Mutating a nanobody against a bacterial A/B barrel protein

The target is a bacterial stress-response A/B barrel domain-containing protein.

Target sequence: MTATAEEILMVCWALNEPEDEDQVRELTSAIEGQSEIPGVLTIEHGPRTKRVDWEGPDNQFDYAMVLTFDNFDSVRKYPPHPIHQHLVATIQRLGSDIRGFWIDPVRSCPPIRSVF

Starting nanobody, numbered sequentially along the chain: QVQLQESGGGLVQAGGSLRLSCAASGRTFSLVSMGWYRQAPGKEREFVATISTDGDTEYADSVKGRFTISRDNAKNTVYLQMNSLKPEDTAVYYCAALDYTRTGSGKYFTATLYWGQGTQVTVSS

All structures and binding outcomes here are computed predictions, not measurements.

Problem: Binder D54 in CDR2 grazes target R76, while binder R102 in CDR3 has no lasting contact. Could D54W and R102P give the binder a tighter hold?

Solution: Yes, a tighter hold is predicted, and this becomes the current lead. W54 rests against target R76, while P102 stays free. Binder D56 gains a salt bridge to target R76, and binder T50 a hydrogen bond to the target's P80 backbone. Tryptophan's broad ring may suit the arginine, though proline could also help by stiffening CDR3.

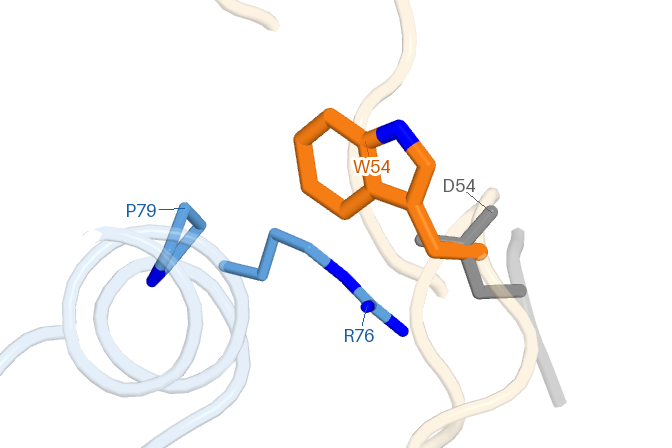
D54W near target R76 and P79, with the old side chain gray, the new one orange and target residues blue. Throughout, dashed lines are the polar contacts of just the one model drawn; some don't hold up in repeat predictions, and the text doesn't count them.

Problem: Binder S52 touches target P80, binder L98 meets target P79 and V88, and binder L113 lies against target Q85 while its backbone hydrogen-bonds to Q92. Is binding gained or reduced with S52Y, L98V and L113Y?

Solution: Predicted binding is greatly reduced. No reliable bound arrangement emerges, so contacts cannot explain why. Crowding by the new tyrosines is one possibility.

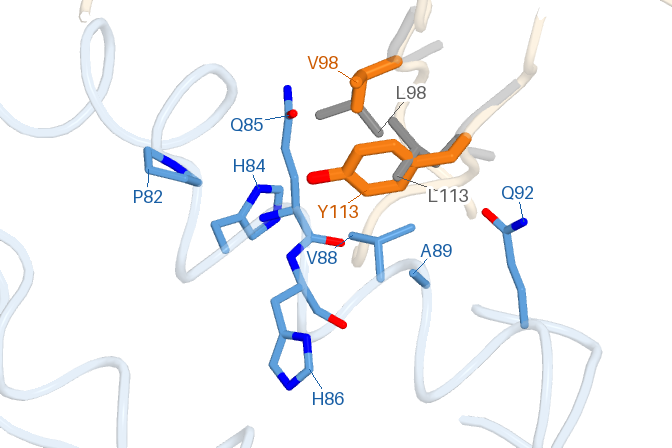
L113Y and L98V overlaid on the current lead's pose, near target Q85, V88 and Q92.

Problem: Binder Y108 lies against target R99 and F101, and binder T112 brushes target Q92. Would a variant combining Y108G and T112S with S52R and L98Y, beside the target's prolines, outcompete the current lead?

Solution: No, it is predicted to lose badly, with no dependable placement on the target. Glycine removes an aromatic surface, and the larger residues at 52 and 98 may not fit.

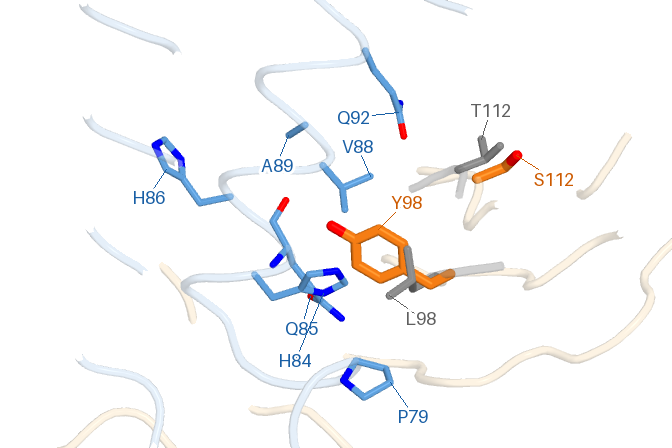
L98Y and T112S overlaid on the current lead's pose, near target P79, V88 and Q92.

Problem: Binder T50 and S52 both engage target P80, and binder A111 just reaches target V88, Q92 and I98. Were the binder to carry T50M, S52L and A111F, how would it fare?

Solution: Likely far worse than the current lead, and the modelled complex is uncertain. All three side chains grow and two hydroxyls disappear, so crowding or lost hydrogen bonding could be responsible.

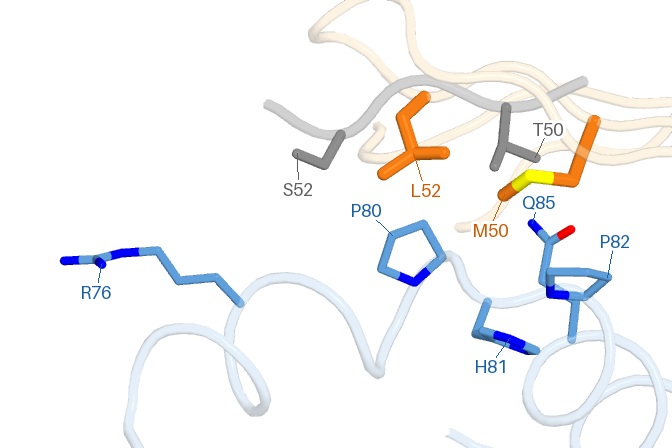
T50M and S52L near target P80, P82 and Q85.

Problem: Binder D56 pairs with target R76 and touches K77, while binder Y100 leans on target P79 and hydrogen-bonds to H84. How do D56K and Y100S, together with S52M and L98V beside the target's prolines, affect recognition?

Solution: Predicted recognition suffers severely, leaving no trustworthy pose. Lysine may be repelled by the positive target pair, and serine lacks tyrosine's reach, but the four effects cannot be separated.

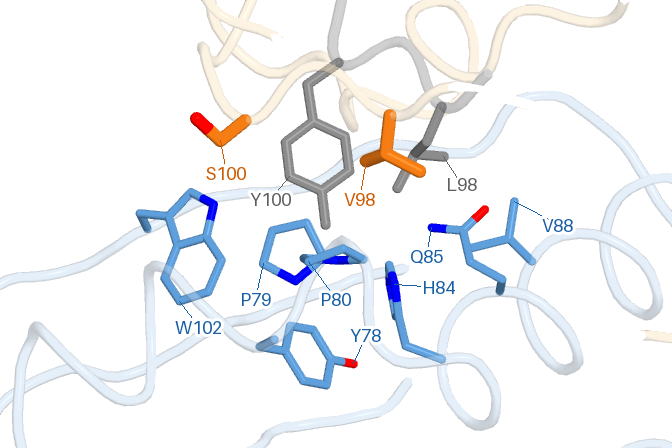
L98V and Y100S near target P79, H84 and V88.

Problem: Binder F109 nestles against target L9, G100 and W102, bonding backbone to backbone with G100. Could F109Y tighten the hold alongside L98S, Y108Q and L113H, at positions touching target V88, F101 and Q85 respectively?

Solution: No, a much looser hold is expected, and the binder's placement is unresolved. Every mutation adds polarity, which probably suits these largely hydrophobic contacts poorly.

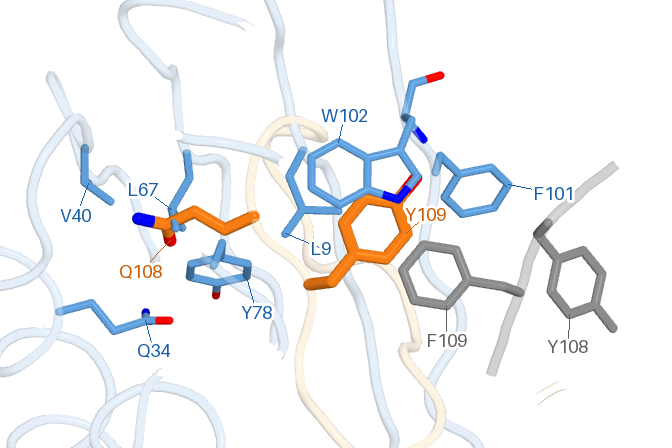
F109Y and Y108Q overlaid on the current lead's pose, near target L9, F101 and W102.

Problem: Binder S33 in CDR1 touches target P80 and hydrogen-bonds to Q85, while binder A111 and T112 only skim the surface around target Q92. Is binding gained or reduced with S33A, A111I and T112K?

Solution: It is gained in the prediction, making this the current lead. I111 fits against target V88 and I98 and forms a backbone hydrogen bond with the latter. A33 keeps target P80 but gives up the Q85 bond, and K112 still only skims target Q92. Better hydrophobic filling by isoleucine is a plausible cause, though it is not tested alone.

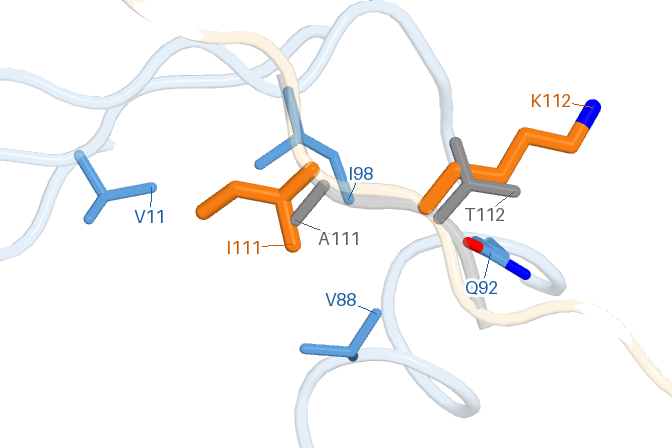
A111I and T112K near target V11, V88, Q92 and I98.

Problem: Binder W54 rests on target R76, whereas binder L31 and P102 make no persistent contact. Would a variant with L31I, W54E and P102Y outcompete the current lead?

Solution: No, it is expected to lose. E54 still meets target R76, Y102 grazes target W102, and I31 stays clear. Binder V32 leaves target P79, and binder I111 loses its backbone bond. An opposite charge near the arginine seems no guarantee of improvement.

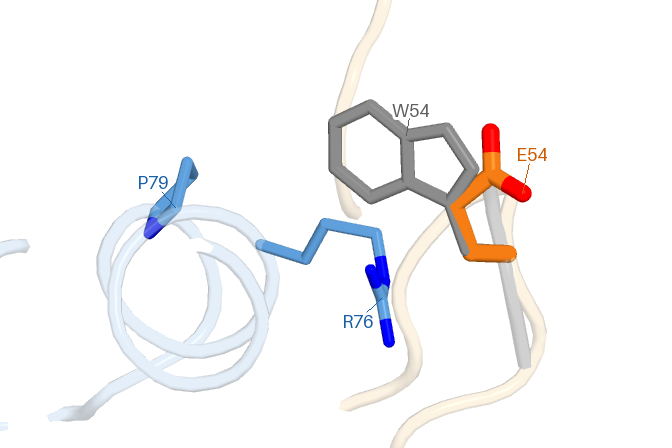
W54E near target R76 and P79.

Problem: Binder W54 contacts target R76, binder I111 meets target V88 and I98, and binder K112 brushes target Q92. Were the binder to carry the reversions W54D, I111A and K112T, plus T103G at a position without stable contact, how would it fare?

Solution: Worse than the current lead, by prediction. D54 forms a salt bridge with target R76, but A111 retains only target V88. Binder T110 now bonds to the target's I98 backbone, while binder T50 loses its hydrogen bond and binder F109 leaves target F101. The new polar links apparently cannot replace what is lost.

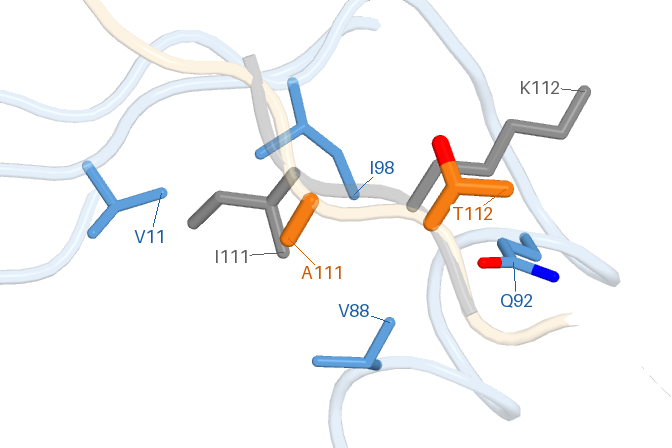
I111A and K112T near target V88, Q92 and I98.

Problem: Binder V32 and Y100 both touch target P79, with the tyrosine also bonding to target H84. Binder T110 grazes target I98, and binder I51 has no regular partner. What do V32I, I51L, Y100N and T110S do to recognition?

Solution: Modelled recognition suffers. I32 keeps target P79 and S110 bonds to the target's I98 backbone, but N100 loses both partners. Binder T50 switches from target P80 to Q85, and binder L98 leaves target V88. Asparagine may be too short to stand in for tyrosine.

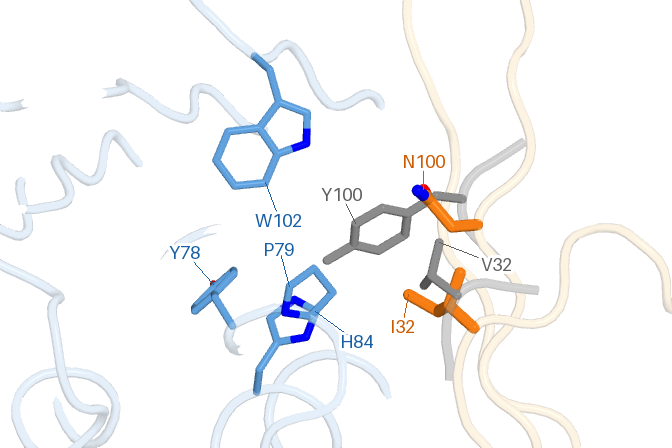
Y100N and V32I near target P79 and H84.

Problem: Binder S52 sits against target P80, while binder I111 and K112 face target V88, I98 and Q92. Could S52D, I111A and K112T give a tighter hold?

Solution: No, the computed hold is far looser. D52 still touches target P80, but binder T50 loses its bond there, binder D56 leaves target K77, and A111 loses target I98. The same two reversions appear in a milder loss above, suggesting that a charge beside this proline is costly.

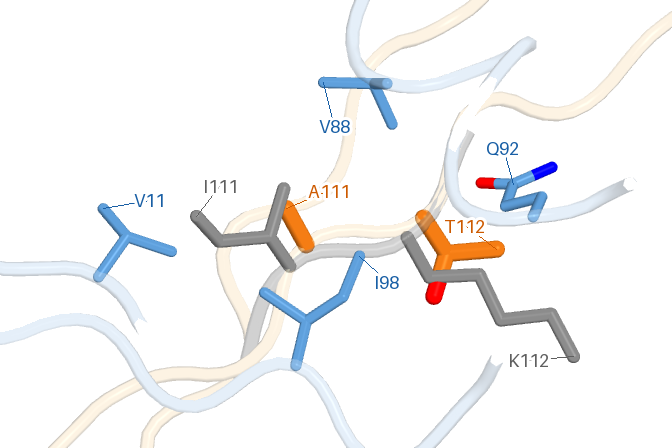
I111A and K112T near target V11, V88 and I98.

Problem: Binder T50 bonds to target P80, binder D56 pairs with target R76, binder E58 lies along target H81 and P82, and binder Y108 covers target R99 and F101. Is binding gained or reduced with T50Q, D56A, E58P and Y108L?

Solution: It is sharply reduced in the model. Q50 bonds to target Q85 instead, A56 has no salt bridge, P58 shifts to target P80, and L108 keeps only target F101. Several losses probably add up.

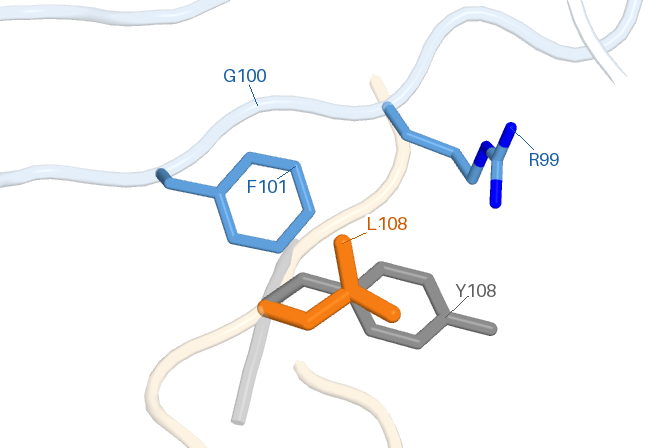
Y108L near target R99, G100 and F101.

Problem: Binder A33 touches target P80, and binder E58 touches target H81 and P82. Would a variant with A33D and E58I outcompete the current lead?

Solution: No, the prediction is that it would lose. Both positions keep their partners, but binder V32 slips off target P79 and binder I111 loses its backbone bond. Aspartate may be awkward against the nonpolar proline ring, though isoleucine could share the blame.

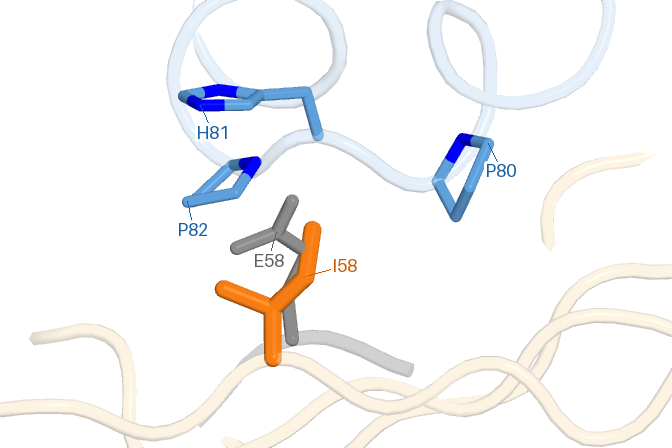
E58I near target P80, H81 and P82.

Problem: Binder E58 meets target H81 and P82, binder K107 skims target F101, and binder L31 and T103 lack consistent contacts. How would a binder carrying L31I, E58V, T103S and K107A fare?

Solution: It is predicted to fare better and becomes the current lead. V58 settles against target P80 and P82, A107 still skims target F101, and I31 and S103 remain uninvolved. Compact, nonpolar valine plausibly suits the two prolines, but the other mutations may contribute in ways the contacts do not show.

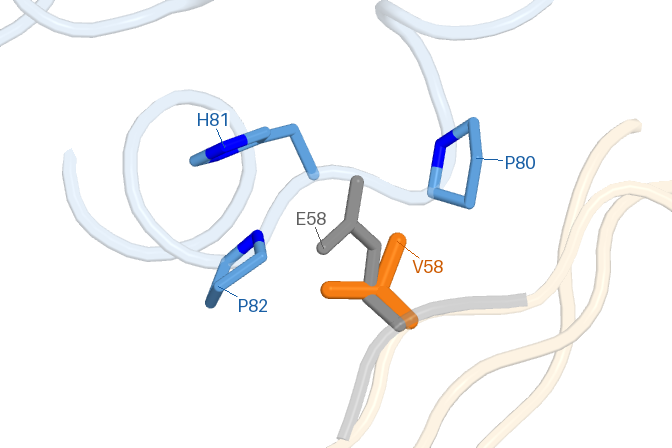
E58V near target P80, H81 and P82.

Problem: Binder W54 rests on target R76, and binder D56 engages target R76 and K77. I wonder how W54Q and D56E affect recognition.

Solution: Predicted recognition looks essentially the same, so the current lead stays. Q54 still lies against target R76, and E56 preserves the salt bridge, although it approaches the like-charged target D73. Binder I111 loses a contact with target V11. Tryptophan therefore seems replaceable, at least in this pairing.

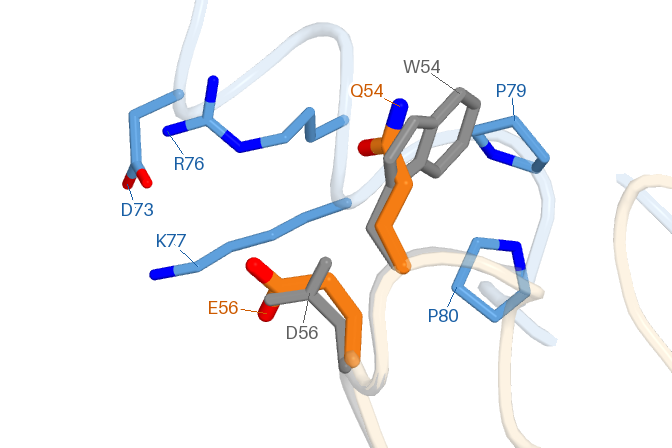
D56E and W54Q near target D73, R76 and K77.

Problem: Binder T50 bonds to the target's P80 backbone, binder F109 sits among target L9, G100, F101 and W102, and binder K112 brushes target Q92. Could T50V, F109L and K112R tighten the hold?

Solution: No, the modelled hold is much looser. V50 touches target P80 without the hydrogen bond, L109 keeps only its backbone bond to target G100, and R112 remains peripheral. Binder V32, V58 and I111 also lose some packing. The missing hydroxyl and aromatic ring are the likeliest causes.

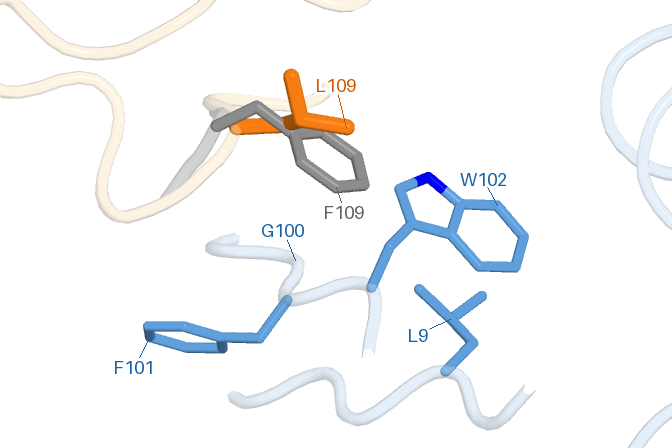
F109L near target L9, G100, F101 and W102.

Problem: Binder Y100 touches target P79 and bonds to H84, while binder Y108 covers target R99 and F101. Is binding gained or reduced with Y100L and Y108M?

Solution: Computed binding is greatly reduced. M108 keeps both partners, but L100 scarcely reaches target P79 and loses the hydrogen bond. Binder V32, T50 and V58 also lose packing against target P79 or P80. This points toward Y100L, consistent with the other variants lacking that tyrosine, although none isolates it.

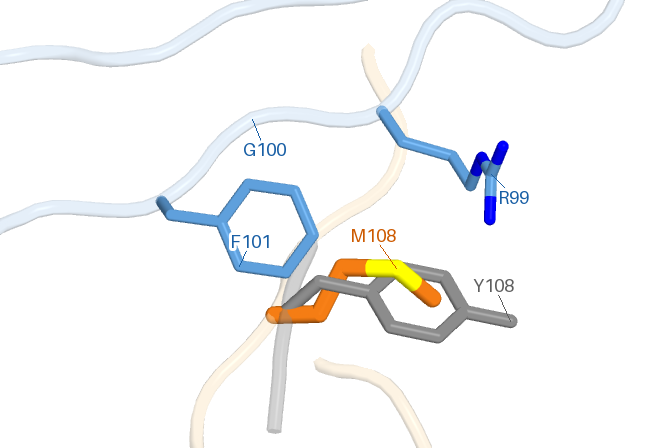
Y108M near target R99, G100 and F101.

The best design overall carries L31I, S33A, D54W, E58V, R102P, T103S, K107A, A111I and T112K. It is predicted to bind far better than the starting nanobody, with a confidently modelled interface.

Final sequence: QVQLQESGGGLVQAGGSLRLSCAASGRTFSIVAMGWYRQAPGKEREFVATISTWGDTVYADSVKGRFTISRDNAKNTVYLQMNSLKPEDTAVYYCAALDYTPSGSGAYFTIKLYWGQGTQVTVSS

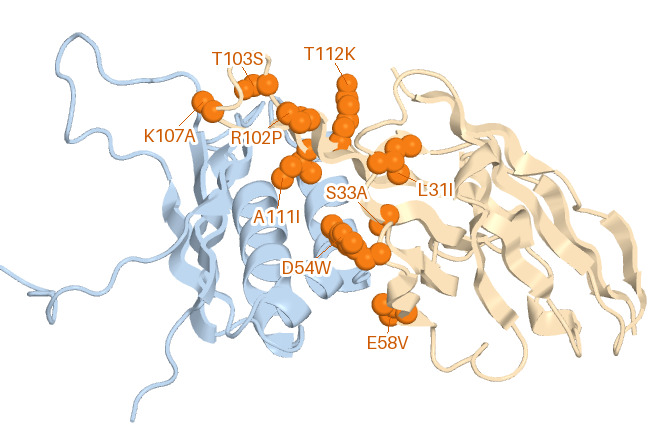
The whole final complex, with the target pale blue, the binder pale orange and side chains that differ from the start as orange spheres.

Around target P79, P80 and P82, the predictions favor compact, uncharged binder residues: alanine at 33, serine at 52, valine at 32 and 58, and threonine at 50 to bond with the target backbone. Binder F47 and L98 add hydrophobic packing, while binder Y100 and Y37 hydrogen-bond to target H84 and Q85 respectively. At target R76, they favor an acidic residue at binder position 56 beside a neutral one at 54.

Along the target's strands, the predictions favor aromatic binder Y108 and F109 and branched, hydrophobic I111, with backbone hydrogen bonds to target G100 and I98. They argue against bulk or charge at binder position 52, aspartate at 33, loss of the negative charge at 56, and replacement of T50, L98, Y100, Y108 or F109. Because every variant combines mutations, each of these preferences remains an inference.